The surface covered by this nanobody lies on a mammalian cytosolic carboxypeptidase 1-like protein. It consists mainly of two helical stretches and the loops beside them, where exposed glutamates sit among small polar and aliphatic side chains.

The target sequence, which may be a single domain of the protein, is: MSKLKVVSEKSLTNNSRIVGLLAQLEKINTESAESDNARYVTSKILHLAQSQEKTRREMTAKGSTGMEVLLSTLENTKDLQTTLNILCILVELVSAGKFC

The starting nanobody is: EVQLVESGGGVVQPGGSLRLSCAASGFTISSAIMYWYRQAAGIERELIASIGWSGGTLYADSVKGRFTISRDNSENTMYLQMNSLRAEDTGLYYCVKQLRRDELEGGIRGVWGQGTLVTVSS

Co-folded model of the target and the binder:
């Protein structure tokens, strides 16, 4: 993971980093792609969900597509690591809602 | 058969507004995540907005605050309200439905409309 990519996304969007990552997943979910970045994108989302209460709140907030994008990716992926990443993210979101 | 038909494109001056429509048939629009993409000449297509089955939305930074995605479930139609249009918004606008896993064929992940052209010029 590049430091330049992390900084660029924050400065370009003025949004939280999670919104940019969810948009990348949505592109993967709608386009026919030979190379699939879903593994990388979901690993980044997992890291943020584990480390930031802000991310967990944003993904579960009313008006957010975060959970729906994750579930849609889970349904369509053929990659085991992407599947595992998404399941871990979902666990983080459910657990954090109870104990964060 | 799933079909998506876009309409509402046209020529407007900078600062103007347009409302695009996407009429869906062959499925219930509120059962899927729906998307608006655009493509300017010579550039890769850009995902600009999405609306989920629960009504949650997501926007690209390039359009946030200026464009609004919505849908009318009784008309099975999705909309894109485009305000404060700029020259860089010129392009072919597509609505897209994500295919479910049981609908996937040959690696194709979405059903795309034919597009409606938006030209922003003075």
């Amino acid at each position: 993971m590049s430091k330049l990519k992390v900084v660029s996304e924050k400065s370009l969007t003025n949004n939280s980093r999670i919104v940019g990552l969810l948009a990348q997943l949505e592109k993967i979910n709608t386009e026919s792609a030979e190379s699939d970045n879903a593994r990388y994108v979901t690993s980044k989302i997992l890291h943020l969900a584990q480390s930031q209460e802000k991310t967990r709140r944003e993904m579960t907030a009313k008006g957010s597509t975060g959970m729906e994008v994750l579930l849609s990716t889970l349904e369509n992926t053929k990659d085991l690591q992407t599947t595992l990443n998404i399941l871990c993210i979902l666990v983080e979101l459910v657990s954090a809602g109870k104990f964060c | 058969e799933v079909q998506l038909v876009e309409s509402g494109g046209g020529v407007v001056q900078p600062g103007g507004s347009l409302r695009l429509s996407c009429a869906a048939s062959g499925f219930t629009i509120s059962s899927a995540i729906m998307y608006w993409y655009r493509q300017a000449a010579g550039i890769e297509r850009e995902l600009i907005a999405s609306i989920g089955w629960s009504g949650g939305t997501l926007y690209a930074d390039s359009v946030k605050g200026r464009f609004t995605i919505s849908r009318d479930n009784s008309e099975n139609t999705m909309y894109l309200q485009m305000n404060s249009l700029r020259a860089e918004d010129t392009g072919l606008y597509y609505c897209v439905k994500q295919l479910r896993r049981d609908e996937l064929e040959g690696g194709i992940r979405g059903v795309w409309g034919q597009g409606t052209l938006v030209t922003v010029s003075s």

Residues are numbered sequentially along each chain, without an antibody numbering scheme. Every structure and every effect on binding described here is a computed prediction, with no measurement behind it.

The nanobody meets the target with its three variable loops, CDR1, CDR2 and CDR3, and with part of its framework. Each variant is made from the baseline, the best design so far, and compared with it. At first the baseline is the starting nanobody.

G52P puts proline into CDR2, replacing a glycine that only grazes the target's Thr65 and Glu68. The mutation is computed to be strongly unfavorable. The variant has no reliable modelled pose, so its contacts cannot be read. Proline adds a ring and restricts the backbone, and either could disturb a loop lying so close to the target. Gly52 stays.

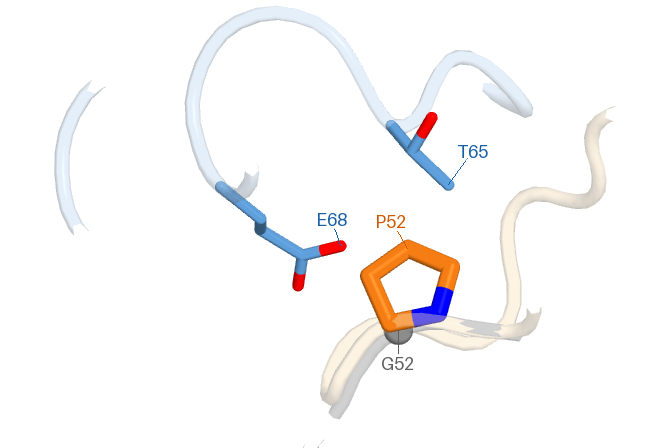
G52P is laid onto the baseline pose, with the old residue in gray, the new side chain in orange and the target's Thr65 and Glu68 in blue. The close-ups each come from a single predicted structure, whose polar contacts are dashed; only those that persist from model to model count as bonds in the text.

Y35R changes a CDR1 tyrosine that rests against Glu26 and Thr30, one turn apart on a target helix. The result is a much poorer predicted binder, with no dependable placement on the target. Arginine near a glutamate looks attractive on paper, but a flexible charged chain probably cannot replace the broad, flat packing surface of the ring.

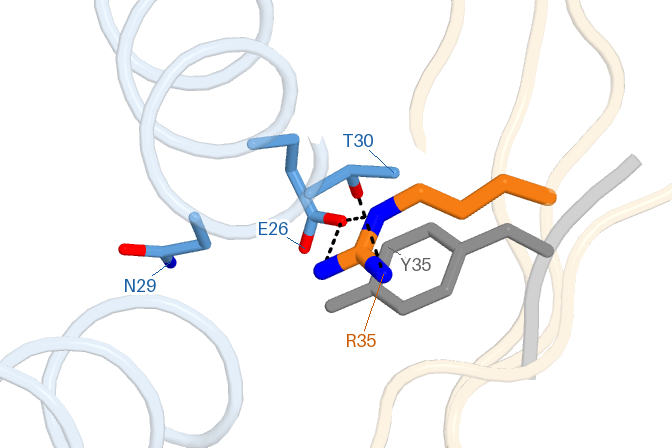
Y35R is shown with the target's Glu26, Asn29 and Thr30.

S50R and R101E come together. In CDR2, Ser50 makes a hydrogen bond to the target's Glu26. In CDR3, Arg101 lies against the target's Glu75 and bonds through its backbone to Asn76. The pair is computed to be highly unfavorable, and the pose becomes uncertain. Arginine may be too large for position 50, and the new glutamate may repel the target's Glu75, but the two effects cannot be separated.

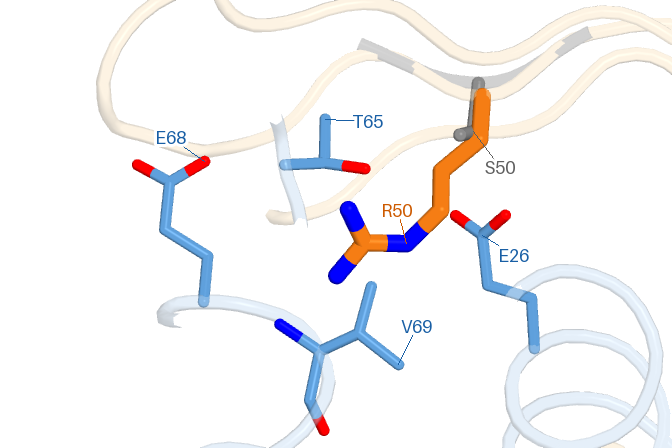
S50R is overlaid on the baseline pose beside the target's Glu26, Thr65, Glu68 and Val69.

G56E gives an acidic side chain to a CDR2 glycine that lightly brushes the target's Gly63, Ser64 and Thr65. This variant is a far poorer predicted binder, and no trustworthy complex emerges. Light contact need not mean spare room: glutamate may crowd the place where the target's loop enters a helix, while also bringing negative charge toward the target's Glu68.

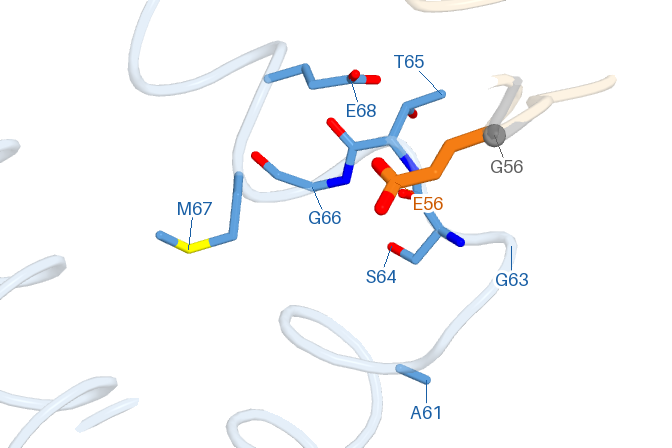
G56E is placed on the baseline pose near target residues Gly63 through Glu68.

R100F and G110E both alter CDR3. Arg100 forms a salt bridge with the target's Glu75, while Gly110 just reaches the target's Thr30. Together the mutations are computed to be very unfavorable, leaving the binding geometry unresolved. Phenylalanine cannot keep the salt bridge, and glutamate adds bulk and charge near an already acidic surface. Either could account for the loss.

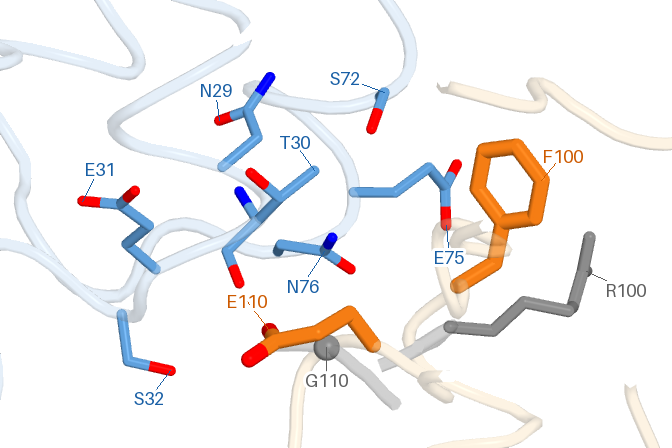
R100F and G110E appear with target residues including Thr30, Glu31, Glu75 and Asn76.

Y35R is now paired with R109D. Tyr35 packs against the target's Glu26 and Thr30, and Arg109 of CDR3 runs along target residues Ile28 to Glu31, hydrogen bonding to the Ile28 backbone. A much poorer predicted binder results, without a credible pose. Since Y35R is strongly unfavorable by itself, this says little about aspartate at position 109.

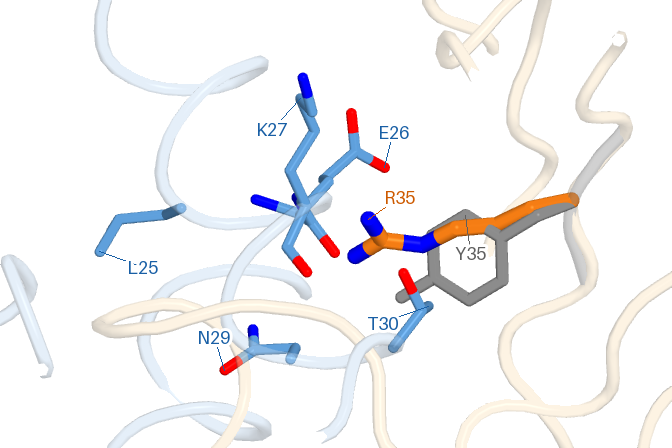
Y35R is superimposed on the baseline pose among the target's Leu25, Glu26, Lys27, Asn29 and Thr30.

G56Y puts an aromatic ring on the CDR2 glycine that skims the target's Gly63 to Thr65. It is computed to be strongly unfavorable, and the nanobody cannot be placed with confidence. Tyrosine is neutral, so charge alone cannot explain the behavior of this position. Crowding, or a backbone shape that suits only glycine, would fit both substitutions.

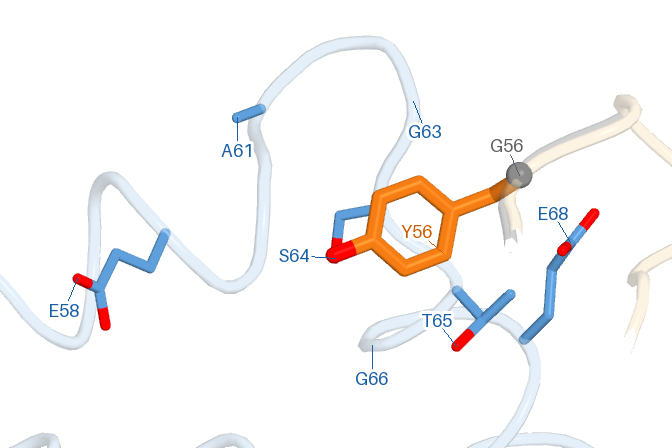
G56Y is laid onto the baseline pose with target residues including Gly63, Ser64, Thr65 and Glu68.

S50G removes the CDR2 side chain that hydrogen bonds to the target's Glu26. The variant is a far poorer predicted binder and has no well-defined pose. Loss of the hydroxyl is one likely cause, although glycine could also loosen the nanobody's backbone.

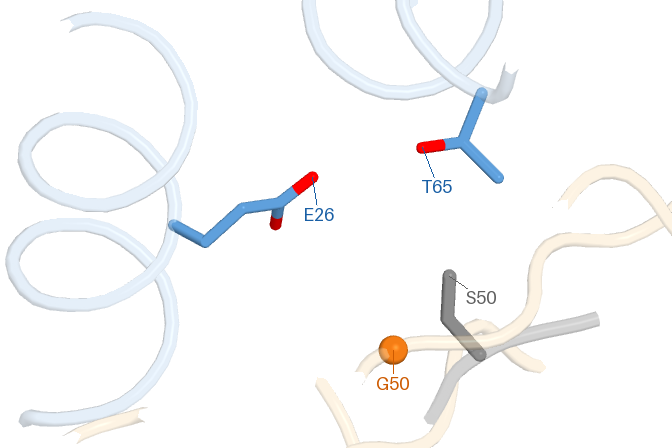
S50G is shown beside the target's Glu26 and Thr65.

S50A keeps a small side chain at the same position but omits the hydroxyl that reaches the target's Glu26. This too is computed to be highly unfavorable, with no reliable contacts to inspect. Alanine is close to serine in size and lacks glycine's flexibility, so the missing hydrogen bond becomes the simplest explanation for both results.

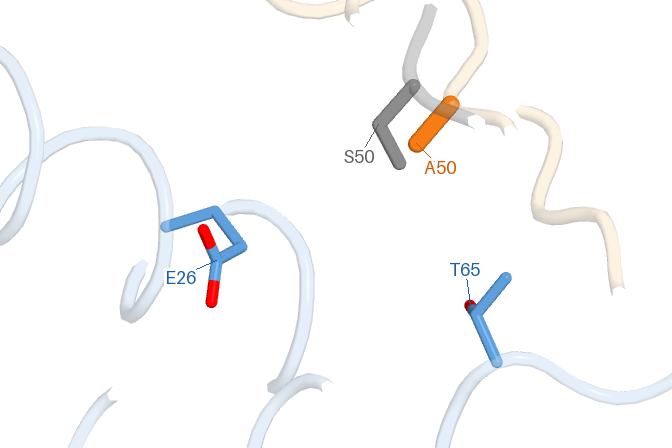
S50A is drawn with Glu26 and Thr65 of the target.

G56T and I108E change two residues that make only glancing contact, Gly56 with the target's Gly63 to Thr65 and Ile108 of CDR3 with the target's Ser32. The combination gives a much poorer predicted binder whose placement is uncertain. A branched threonine may fit badly at position 56, though the added glutamate could contribute as well.

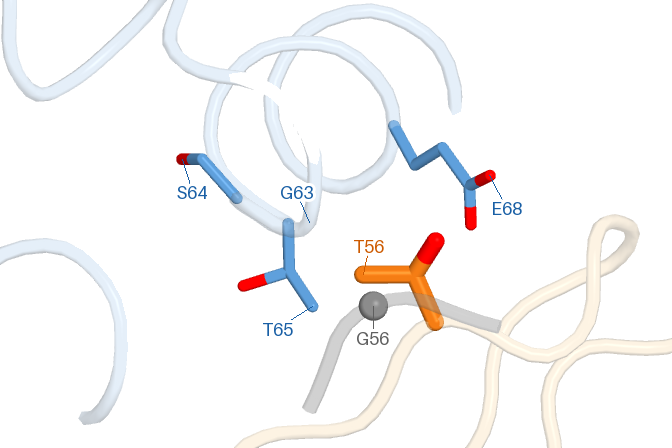
G56T appears with the target's Gly63, Ser64, Thr65 and Glu68.

G56S adds just a small polar side chain where the binder's glycine brushes the target's Gly63 to Thr65. The mutation is computed to be unfavorable, though less so than glutamate or tyrosine. The pose is again unreliable. The milder penalty suggests that size matters here, and that even serine is too much. The starting nanobody remains the baseline.

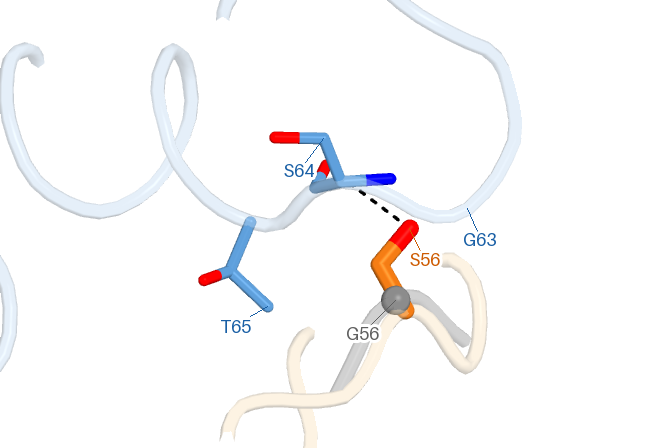
G56S is shown next to the target's Gly63, Ser64 and Thr65.

S54R replaces a CDR2 serine that hydrogen bonds to the target's Glu68 through both backbone and side chain. This variant is a better predicted binder and becomes the baseline. Arg54 keeps the backbone bond, lies against Glu68 and forms a salt bridge with it, while the binder's Ile33 gains contact with the target's Val69. The likely advantage is complementary charge and extra packing, added without giving up the backbone anchor.

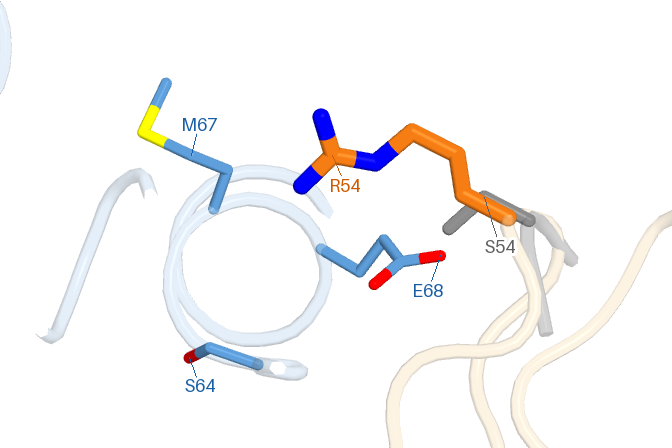
S54R is drawn with the target's Ser64, Met67 and Glu68.

L104M and G110A modify CDR3. In this baseline, Leu104 has no consistent contact with the target, and Gly110 shares a backbone-to-backbone hydrogen bond with the target's Thr30. The pair is computed to be strongly favorable, and both mutations are carried forward. Met104 now packs against the target's Asn76, and Ala110 against Thr30 in place of the earlier bond. The binder's Arg101 loses its backbone bond to Asn76. Added packing on both helical stretches plausibly outweighs these losses, but neither mutation can be credited alone.

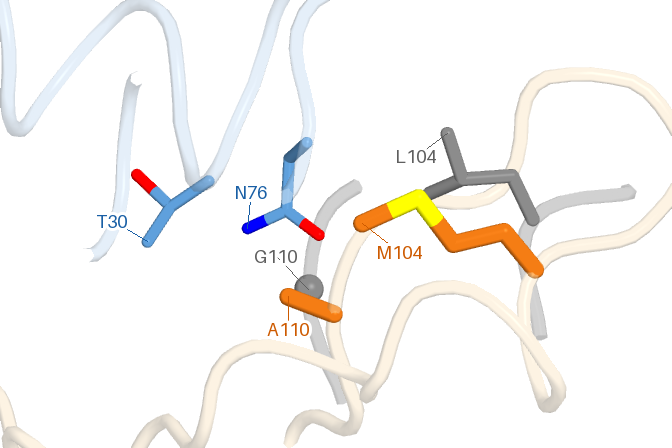
G110A and L104M appear with the target's Thr30 and Asn76.

S50H exchanges the serine bonded to the target's Glu26 for a polar ring. The outcome is a far poorer predicted binder. His50 hydrogen bonds to and packs against the target's Glu26 and Thr65, and further bonds appear to the target's Lys27, Glu68 and Ser72. However, the binder's Thr57 loses its backbone bond to the target's Gly63, and its Leu58 leaves the target's Leu22 and Ala23. The larger residue seems to displace this part of CDR2, at a cost the new contacts do not repay.

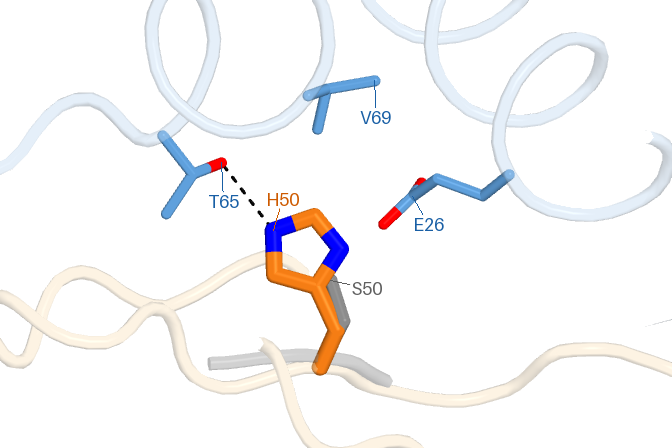
S50H is shown with the target's Glu26, Thr65 and Val69.

G56L and L58V enlarge one CDR2 residue and shorten another. Gly56 grazes target residues Lys62 to Thr65, and Leu58 sits on the hydrophobic patch formed by the target's Val19, Leu22 and Ala23. The mutations are computed to be very unfavorable, and no convincing pose is found. Leucine at position 56 may suffice to explain this, although valine might also fall short of the patch.

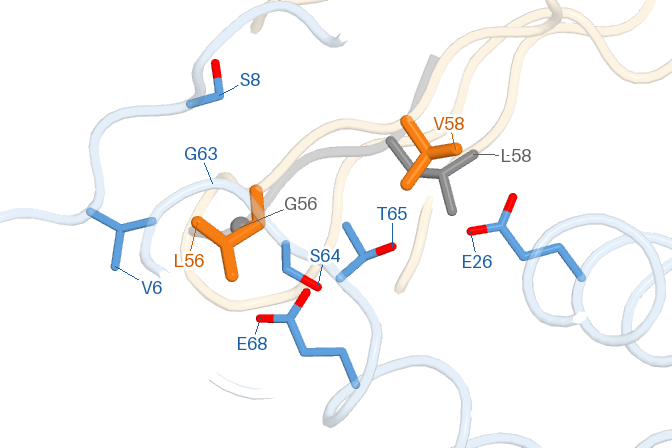
G56L and L58V are drawn with target residues including Glu26, Gly63, Ser64 and Thr65.

I33M swaps a branched CDR1 side chain, packed against the target's Glu68 and Val69, for a longer unbranched one. The mutation is computed to be favorable and joins the baseline. Met33 retains only the contact with Glu68, and the binder's Gln98 loses its hydrogen bond to the target's Ser72. These contacts do not explain the gain, though a flexible methionine may settle more easily against the helix.

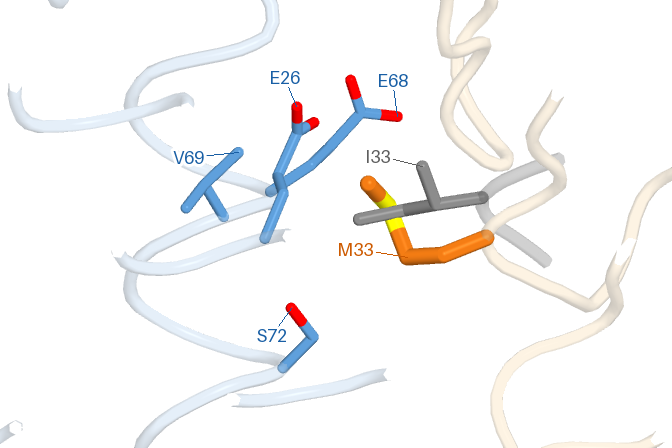
I33M appears among the target's Glu26, Glu68, Val69 and Ser72.

S50K is combined with R101H. Ser50 still bonds to the target's Glu26. Arg101 now packs against the target's Glu75, bonds to it through its own backbone, and also bonds to the backbone of the target's Thr77. This is a much poorer predicted binder, with no settled pose. Lysine is probably too long for position 50, in line with the other large residues there, while the effect of His101 stays unknown.

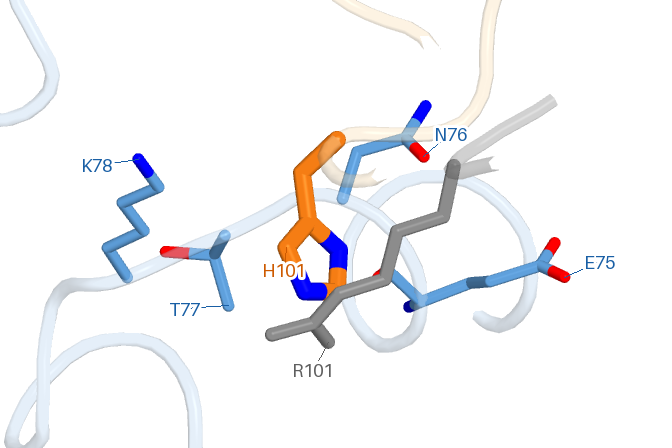
R101H is shown with the target's Glu75, Asn76, Thr77 and Lys78.

R101K and R109K turn two CDR3 arginines into lysines. Arg101 engages the target's Glu75 and Thr77, while Arg109 bonds to the target's Ile28 backbone, packs against Asn29 and Thr30, and forms a salt bridge with Asp36. The pair is computed to be about neutral, so the baseline keeps its arginines. Lys101 only skims the target's Glu75 and Asn76. Lys109 keeps the backbone bond and packing but lacks the salt bridge, and the binder's Tyr37 stops packing against Thr30. Retaining positive charge may matter more here than the particular contacts lost.

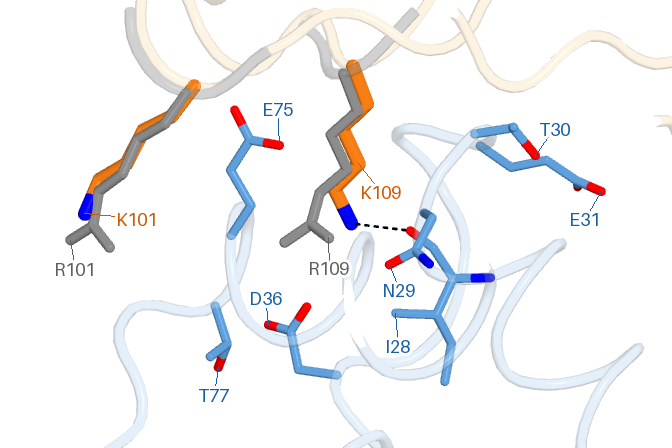
R109K and R101K are drawn with target residues including Ile28, Thr30, Asp36, Glu75 and Thr77.

W53H and G56R both fall in CDR2. Trp53 rests on the target's Glu68 and Leu71 and bonds to Glu68 through its backbone, while Gly56 lightly touches the target's Gly63 to Thr65 and Glu68. The variant is computed to be strongly unfavorable, and its contacts cannot be assigned reliably. Histidine offers less packing surface than tryptophan, but a large side chain at position 56 could be cause enough.

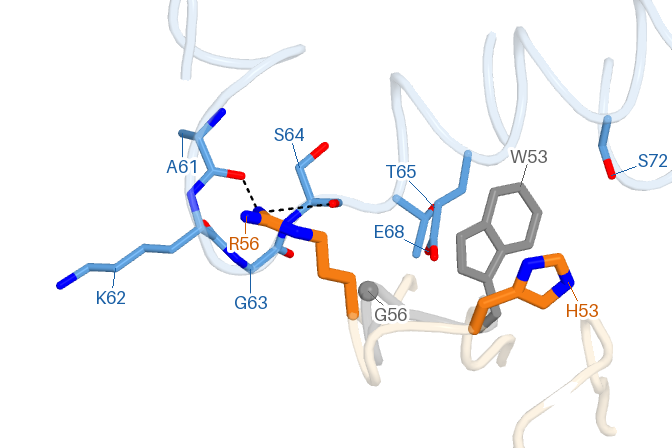
G56R and W53H appear with target residues including Gly63, Ser64, Thr65, Glu68 and Ser72.

The best design overall carries I33M, S54R, L104M and G110A. It is a far better predicted binder than the starting nanobody, and its interface is modelled with confidence.

Its sequence is: EVQLVESGGGVVQPGGSLRLSCAASGFTISSAMMYWYRQAAGIERELIASIGWRGGTLYADSVKGRFTISRDNSENTMYLQMNSLRAEDTGLYYCVKQLRRDEMEGGIRAVWGQGTLVTVSS

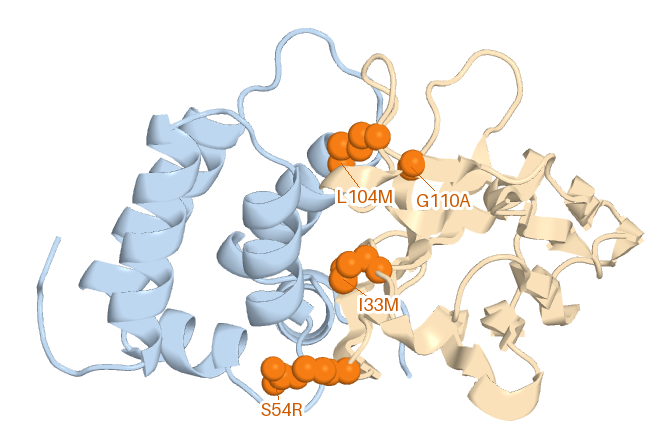
The whole final complex shows the target in pale blue and the binder in pale orange, with the side chains that differ from the start as orange spheres.

Along the target helix bearing Glu26 and Thr30, the predictions favor a binder with a small hydrogen bond donor at position 50 and tyrosine at 35. The binder's Tyr37, Leu47 and Leu58 extend this contact, though none is tested alone. Around the target's Glu68, they favor methionine at binder position 33 and arginine at 54, alongside Trp53. Arg54 keeps its backbone bond and packing in the final model but not its salt bridge, so charge may be only part of its value.

In CDR3, the predictions favor Met104 and Ala110 as a pair, packed against the target's Asn76 and Thr30. Basic residues at binder positions 100, 101 and 109 complement the target's Glu75 and Asp36, with lysine tolerated at the last two.

The changes to avoid, on these predictions, are proline at binder position 52, arginine at 35, and either losing the hydroxyl or adding bulk at 50. Position 56 is best left as glycine. New acidic residues also deserve caution against this glutamate-rich surface: every variant that adds one is a much poorer predicted binder, although most carry a second mutation.